Designing a minibinder for a DUF1643 protein

The target is a DUF1643 domain-containing protein from Haloquadratum walsbyi. Its site includes a strand running from T29 to S35, neighboring strand residues such as Y42, R43 and T47, a helix bearing R115, Q118, Y119, D122 and E126, and the surrounding loops.

Target sequence: MDGLLYPPDNLYCVYDTPGSDPTAPTDVTREAIISENDDYRYRLDRTWDPAAPTIAFVLLNPSRADAETDDRTTTRCMTYANGMGFGCVVIGNLFALRSTDPAAIKSHPAPVGPRNDQYLRDICHEASRIVAGWGVNGTINGRGREITAALDVDWHAITTTTDGHPAHPSRTPYDSTLQPFSYN

The 68-residue binder, whose main elements are a strand and two helices, starts without a reliable placement on the target.

Starting sequence: MSDGLEFKAKDGEVTPEDVEDLLDKLSKEVSKFREDVKKGKITDREIGLSLIRIDFIIRLLYYDVLLQ

Predicted complex (target, then binder):
């Protein structure tokens, strides 16, 4: 039994069980870090096997509905993680601004959030695998390129869009193997 | 049983009261871990979950307080 206080550095994707859809894990511990004014969610954590490694997803922005419960996106991230042999998911975002409408990012004066870069650095140093999934809207304010340039980590994606952006997990097949990701 | 935990990130300057609040949370998690150990039937999963929560609070102290 591995009793480490932090996730292992390396993990293979072992999702190759034939013929069945993966399932979301059960008995999940839920945590989140939200700004005092409730406008920003800096990180969301889901843990069902603390002895297994952690995968991080960096998406576009959180919705206001998912602070205390699982939404479709969170459930899909957990399902991928469980099927790949991870026991912990951390969700970070290019923009920490909580909104159900991604267009709000364009009009907001501070959509990234004052602490978001610090939390993204922590998330990326903590996780054994880091998956980008912000889609084409990661081009807003050049943010996707800014973060990939600022954080020297091995980015992965499940798939990419036609124009080379990392696709959101809701738009990818469950049986995918993670692929290295970089902007050209 | 397993409840969601929400932590508030300080966007402005951290005050002594903010530090004391984090220390209170840490103390409570350590006390809970000690109680679970005393039961004599603590599982590897329960140990891991306790350590993850303790580590989470320590990371808040390090990144939000020390490095601010």
């Amino acid at each position: 039994m591995d009793g480490l206080l932090y996730p292992p550095d390396n993990l293979y994707c072992v999702y190759d069980t034939p013929g069945s859809d993966p399932t979301a894990p059960t008995d999940v511990t839920r945590e989140a870090i939200i700004s005092e004014n409730d406008d920003y969610r800096y990180r969301l954590d889901r843990t069902w096997d603390p002895a297994a490694p952690t995968i991080a997803f960096v998406l576009l922005n959180p919705s206001r509905a998912d602070a205390e419960t699982d939404d479709r996106t969170t459930t899909r991230c957990m399902t991928y993680a469980n099927g790949m042999g991870f026991g912990c998911v951390v969700i970070g975002n290019l923009f920490a601004l909580r909104s159900t409408d991604p267009a709000a990012i364009k009009s907001h004066p501070a959509p990234v959030g004052p602490r978001n870069d610090q939390y993204l650095r922590d998330i990326c140093h903590e996780a054994s695998r880091i998956v980008a999934g912000w889609g084409v809207n990661g081009t807003i304010n050049g943010r996707g390129r800014e973060i990939t340039a600022a954080l020297d980590v091995d980015w992965h994606a499940i798939t990419t869009t036609t124009d080379g952006h990392p696709a959101h997990p809701s738009r990818t097949p469950y049986d995918s193997t993670l692929q290295p990701f970089s902007y050209n | 049983m397993s409840d969601g935990l929400e932590f508030k990130a300080k966007d402005g300057e951290v005050t002594p009261e903010d530090v004391e609040d984090l220390l209170d949370k840490l103390s409570k998690e350590v006390s809970k871990f000690r109680e679970d150990v005393k039961k004599g039937k603590i599982t590897d999963r329960e140990i891991g979950l306790s350590l993850i929560r303790i580590d989470f609070i320590i990371r808040l102290l390090y990144y939000d307080v020390l490095l601010q």

Every structure and outcome here is a computed view of the interface, with no laboratory measurement behind it. Each variant is made from, and compared with, the best design so far, called the parent sequence.

1. Do D44→K and R45→E, in the binder's second helix, leave predicted binding intact? No, they impair it. The pair swaps the charges of adjacent residues, but neither design docks convincingly, so contacts cannot explain the decline.

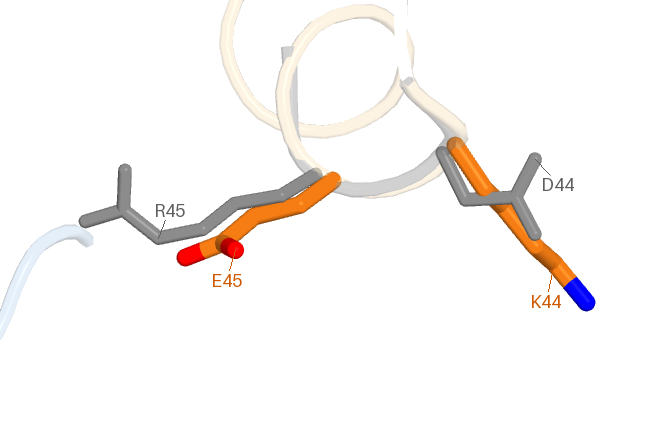
D44→K and R45→E, with the old binder overlaid on the new pose and no target residue near enough to draw; close-ups show old side chains in gray, new in orange and target residues in blue. Here and below, any dashes link polar atoms that lie close in one sampled model; some don't hold up in repeat predictions, and the text doesn't count them.

2. Do E6→R in the binder's strand, with L49→Y and R59→E in its second helix, compromise predicted binding? Yes, they do. Two charges are reversed and an aromatic ring is added, again without a dependable pose to interpret. The starting design remains the parent sequence.

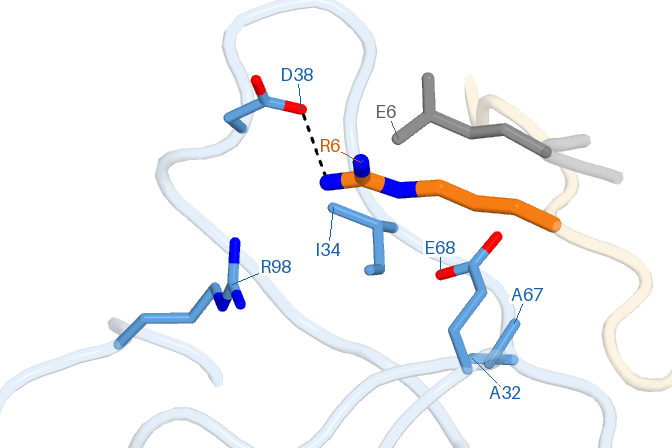
E6→R with target A32, I34, D38, A67, E68 and R98.

3. What is the net effect of E6→Q in the strand and Y63→M in the second helix? A predicted gain in binding, and now a defined pose. Binder Q6 rests against target I34, while binder M63 packs against target Q118 and Y119 and hydrogen-bonds to target R115 through backbone. Removing a negative charge may suit this acid-rich target, and flexible methionine may fit its helix better than a rigid ring. Both substitutions are kept, with neither tested alone.

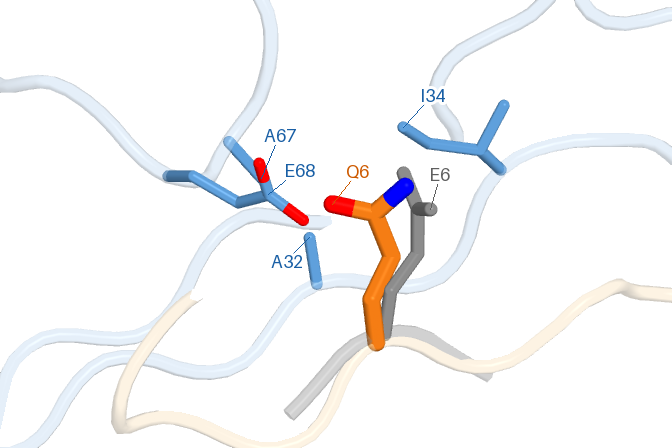
E6→Q with target A32, I34, A67 and E68.

4. What do D11→N, in the loop after the strand, and M63→Q do to affinity? They are predicted to lower it. In the parent sequence, D11 hydrogen-bonds to target Y42 and touches target P114, while M63 lies against the target helix. The variant has no reliable pose. Polar glutamine may be a poor replacement for methionine beside target Y119, though the loop change could also matter.

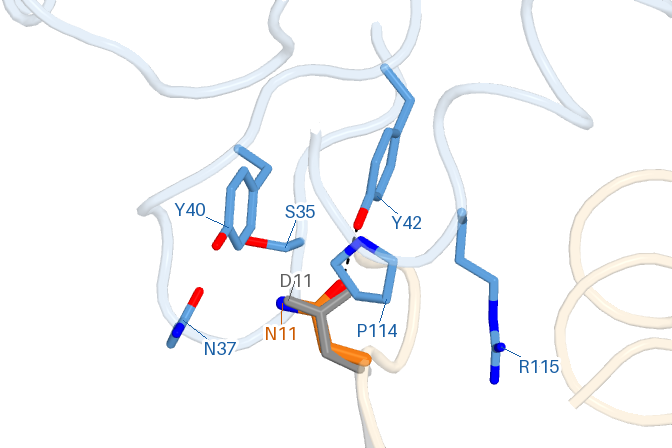
D11→N with target S35, N37, Y40, Y42, P114 and R115.

5. Would Q6→L in the strand and K10→I in the following loop make a stronger or weaker candidate? Much weaker, the prediction suggests. Binder Q6 had packed against target I34, and binder K10 had a salt bridge to target E36 and a backbone hydrogen bond to target R115. With both side chains hydrophobic, the docking becomes uncertain, perhaps because these positions need some polar character.

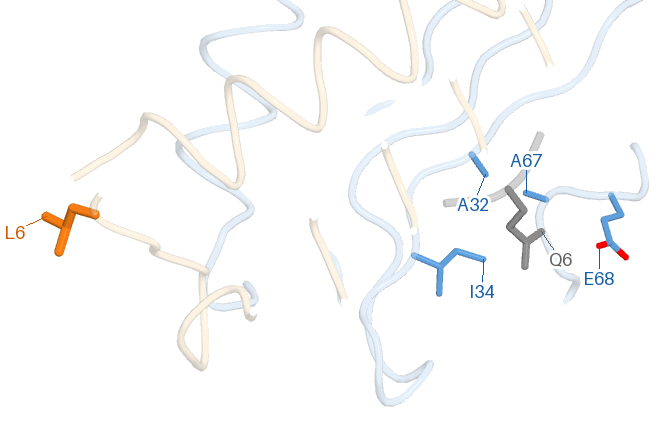
Q6→L, overlaid on the earlier design's pose, with target A32, I34, A67 and E68.

6. How does predicted affinity change with F56→Y, R59→I and D64→P in the second helix, plus Q68→M at the binder's end? It falls, and the pose is no longer dependable. Binder F56 had covered target I33, R43 and D45, while Q68 only grazed the target. The salt bridges from binder R59 to target D122 and from binder D64 to target R115 become impossible, and proline may also distort the helix.

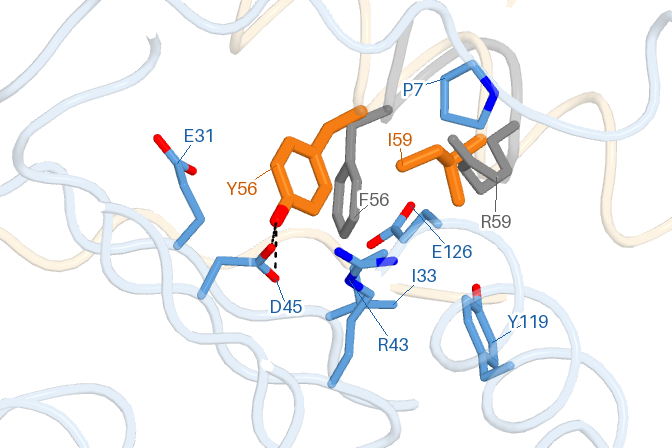
F56→Y and R59→I with target residues including I33, R43, D45, Y119 and E126.

7. Does predicted binding survive A9→G in the strand, K10→L in the loop, and R45→K and I52→P in the second helix? No, it is badly impaired, and no clear pose remains. Binder A9 had paired its backbone with target I34 and E36, and K10 had bridged to target E36. Binder R45 had hydrogen-bonded to the backbone of target D27, and both R45 and I52 had touched target P50. Glycine may loosen the strand and proline kink the helix, but their effects cannot be separated.

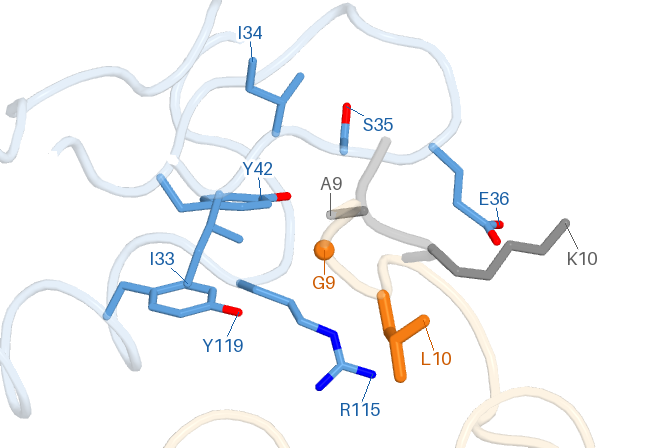
A9→G and K10→L with target residues including I34, E36, Y42 and R115.

8. Do L49→F and D55→K, both in the second helix, compromise binding? No, they are a predicted improvement. Leucine touched target T47 and P50, and phenylalanine extends that contact to target T29 and W48, plausibly filling the patch better. Binder D55 had no lasting contact, and K55 only brushes target E126, although a positive charge may suit that acidic neighborhood. Both pass into the parent sequence.

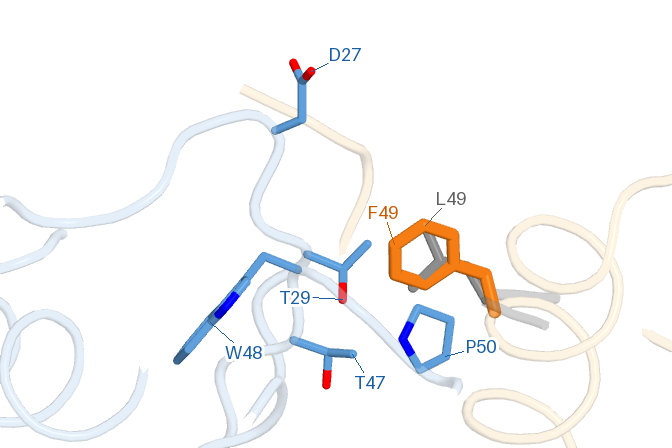
L49→F with target D27, T29, T47, W48 and P50.

9. What is the net effect of K10→G in the loop and L60→K in the second helix? A predicted loss in binding. Binder G10 keeps the backbone hydrogen bond to target R115 but gives up lysine's packing and salt bridge with target E36. Binder K60 still touches target I33, as leucine did, but brings a charge to a hydrophobic contact, which may be costly.

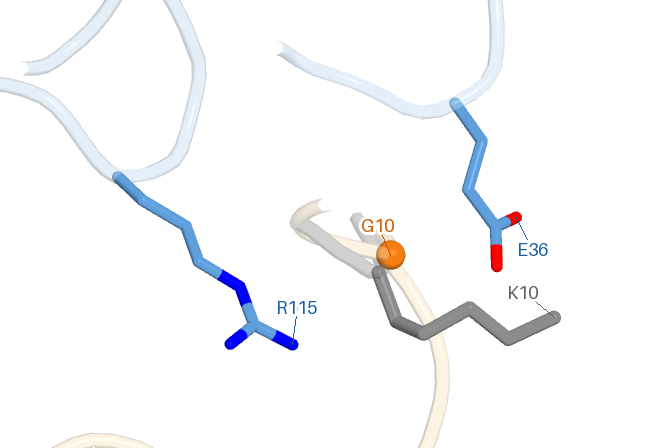
K10→G with target E36 and R115.

10. What do L5→I in the strand, with Y62→K and D64→E in the second helix, do to affinity? They raise it in the prediction. Binder I5 keeps the backbone pairing with target R30 and A32 and adds packing against target E31. Binder K62 forms a salt bridge to target D122, where tyrosine had no consistent partner. Binder E64 retains the bridge to target R115 and, probably through its extra length, hydrogen-bonds to target Y119. All three are kept. Binder K10 loses its bridge to target E36, so that pairing appears dispensable.

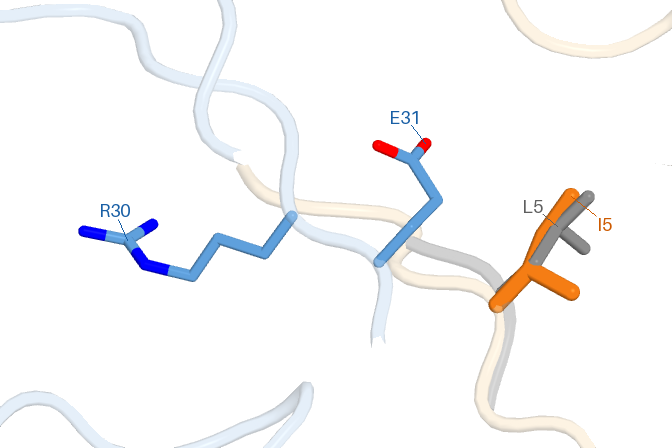
L5→I with target R30 and E31.

11. Would R59→Y, K62→R and E64→K, all in the second helix, give a stronger or weaker candidate? A far weaker one is predicted. Binder Y59 packs against target Y119 and hydrogen-bonds to target D122, but lacks arginine's salt bridges to target D122 and E126. Binder R62 hardly reaches target D122, and K64 loses glutamate's links to target R115 and Y119. The likely cost is the broken charge match between the two helices.

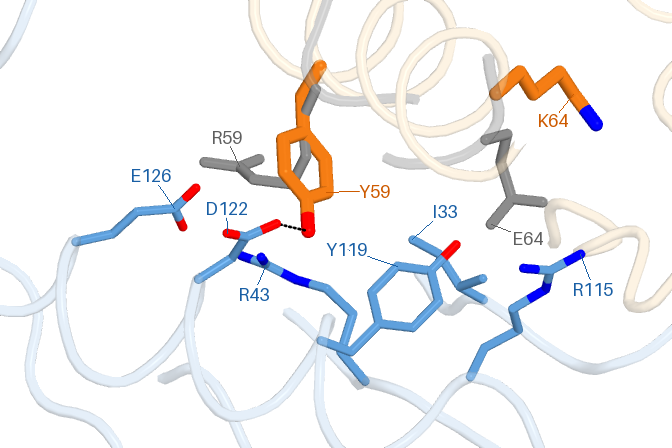
R59→Y and E64→K with target residues including R115, Y119, D122 and E126.

12. How does predicted affinity respond to R45→S and F56→R in the second helix? It falls sharply. Binder R45 had a salt bridge to target D27 and hydrogen bonds to the backbone of target D27 and W48, whereas short serine only skims target P50. Binder R56 gains a salt bridge to target E31 but loses the ring's packing on target I33. The new charge pair apparently cannot repay these losses.

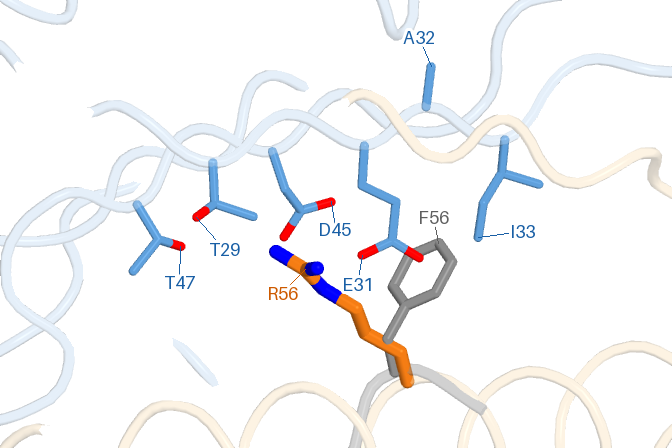
F56→R with target T29, E31, A32, I33, D45 and T47.

13. Do G12→S in the loop and R59→Q in the second helix leave predicted binding intact? No, they greatly impair it. Binder G12 had a backbone hydrogen bond to target R115, which serine scarcely touches. Binder Q59 offers only a hydrogen bond to target E126 in place of arginine's bridges to target D122 and E126. The site may need that positive charge, glycine's freedom in the loop, or both.

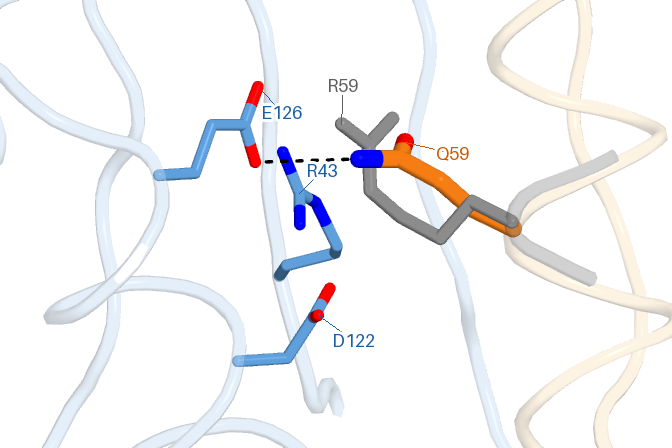
R59→Q with target R43, D122 and E126.

14. Do A9→I in the strand and K62→P in the second helix compromise predicted binding? Yes, severely. Binder I9 keeps the backbone pairing and the contact with target Y42, and adds packing on target I33, R115 and Y119. Binder P62 also touches target R115 and Y119, but both K62's and R59's bridges to target D122 are gone. Extra contact need not mean a better fit: isoleucine may crowd the site, and proline may deform the helix.

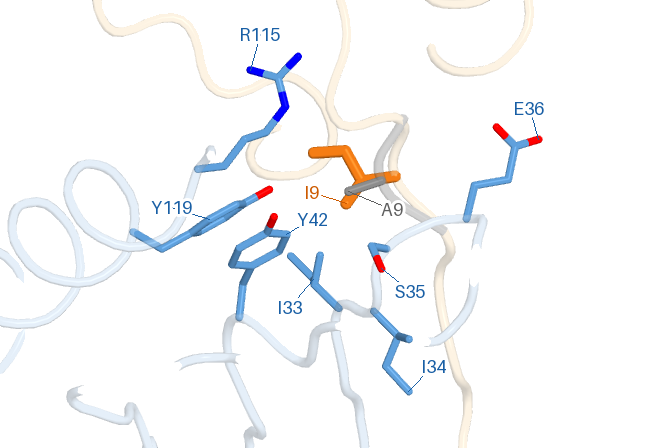
A9→I with target residues including I33, Y42, R115 and Y119.

15. What is the net effect of G4→S and A9→S, both in the strand? A predicted gain in binding. Binder G4 was only marginally in touch with target R30, whereas serine packs against target R30 and A67. Binder S9 preserves alanine's backbone pairing and contact with target Y42, and adds a hydrogen bond to target R115. Small polar side chains seem to add contact without crowding, and both join the parent sequence.

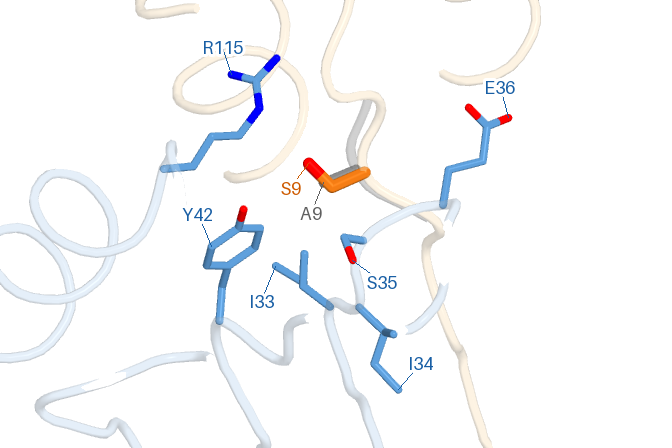
A9→S with target I33, I34, S35, E36, Y42 and R115.

16. What do K10→R in the loop, with R45→Y and E64→K in the second helix, do to affinity? They are predicted to lower it steeply, and the placement becomes uncertain. Binder K10 had a backbone hydrogen bond to target R115, R45 bonded to the backbone of target W48, and E64 held target R115 and Y119. Lysine at binder position 64 would face a like charge in target R115, a plausible liability shared with variant 11.

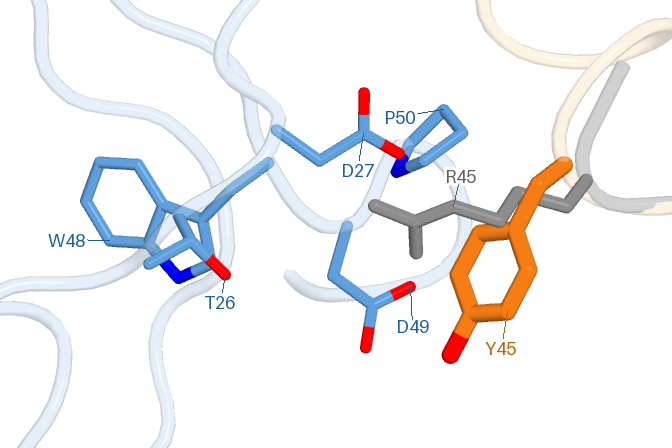
R45→Y, overlaid on the earlier design's pose, with target T26, D27, W48, D49 and P50.

17. Would D11→E in the loop, S27→E in the first helix, I52→V in the second and the terminal Q68→R make a stronger or weaker candidate? Stronger, by prediction. Binder V52 settles against target T47, which isoleucine only grazed. Binder position 11 remains on the fringe near target P114, and position 27 has no persistent contact before or after. Binder R68 brings a like charge near target R115, which glutamine lightly touched. These contacts explain little of the gain, but all four substitutions are kept.

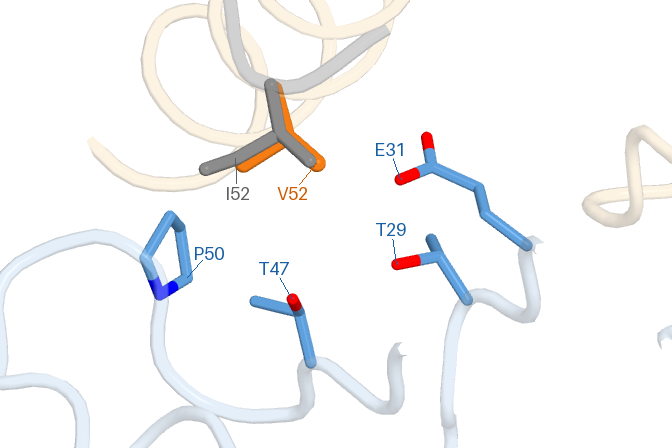
I52→V with target T29, E31, T47 and P50.

18. How does predicted affinity change with D36→A in the binder's first helix and E46→D in its second? It holds about steady. Neither position engages the target consistently before or after, which probably explains the indifference. The parent sequence is unchanged.

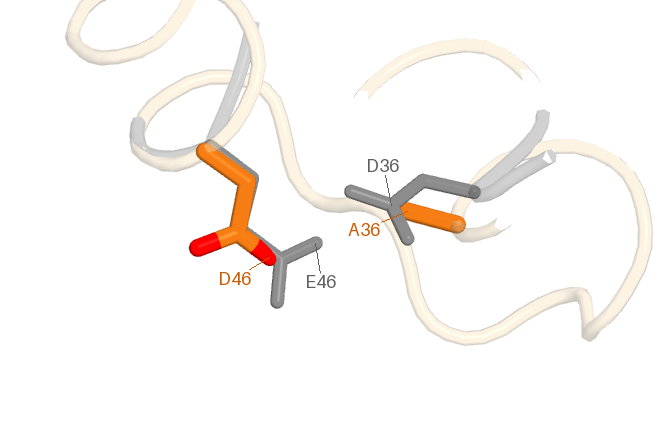
D36→A and E46→D, with no target residue near enough to draw.

The best design overall is variant 17, which has a confidently modelled interface and is predicted to bind far better than the start.

Final sequence: MSDSIQFKSKEGEVTPEDVEDLLDKLEKEVSKFREDVKKGKITDREIGFSLVRIKFIIRLLKMEVLLR

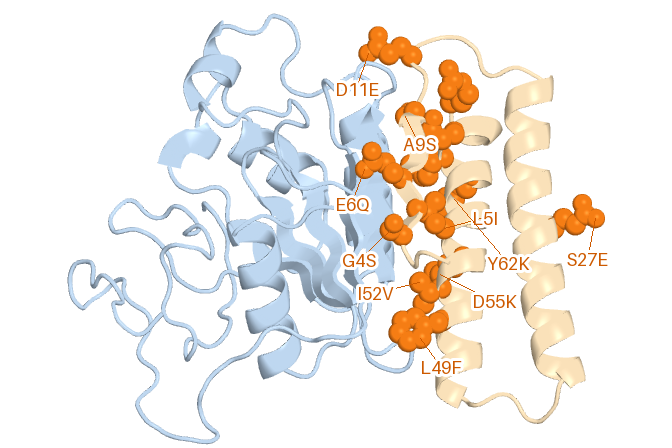
The whole final complex, with the target in pale blue, the binder in pale orange and side chains that differ from the start as orange spheres.

So what does this target want? The predictions favor a binder strand that pairs, through the backbone at positions 3, 5, 7 and 9, with target R30, A32, I34 and E36. Small serines suit binder positions 4 and 9, glutamine at 6 reaches the backbone of target A67, and lysine at 8 pairs with target D38.

Along the binder's second helix, they favor hydrophobic side chains: F49 and V52 around target T47, F56 and L60 over target I33, and M63 against target Q118 and Y119. Matching charges complete the interface, with binder R59 facing target D122 and E126, K62 facing target D122, and E64 facing target R115. Binder R45 reaches the backbone of target W48.

The predictions disfavor proline in that helix, charges at binder positions 56 and 60, lysine at 64, glycine or a bulky residue at 9, and replacing K10, R45 or R59. Because every variant combines substitutions, these preferences are inferred from patterns and are not established for any residue alone.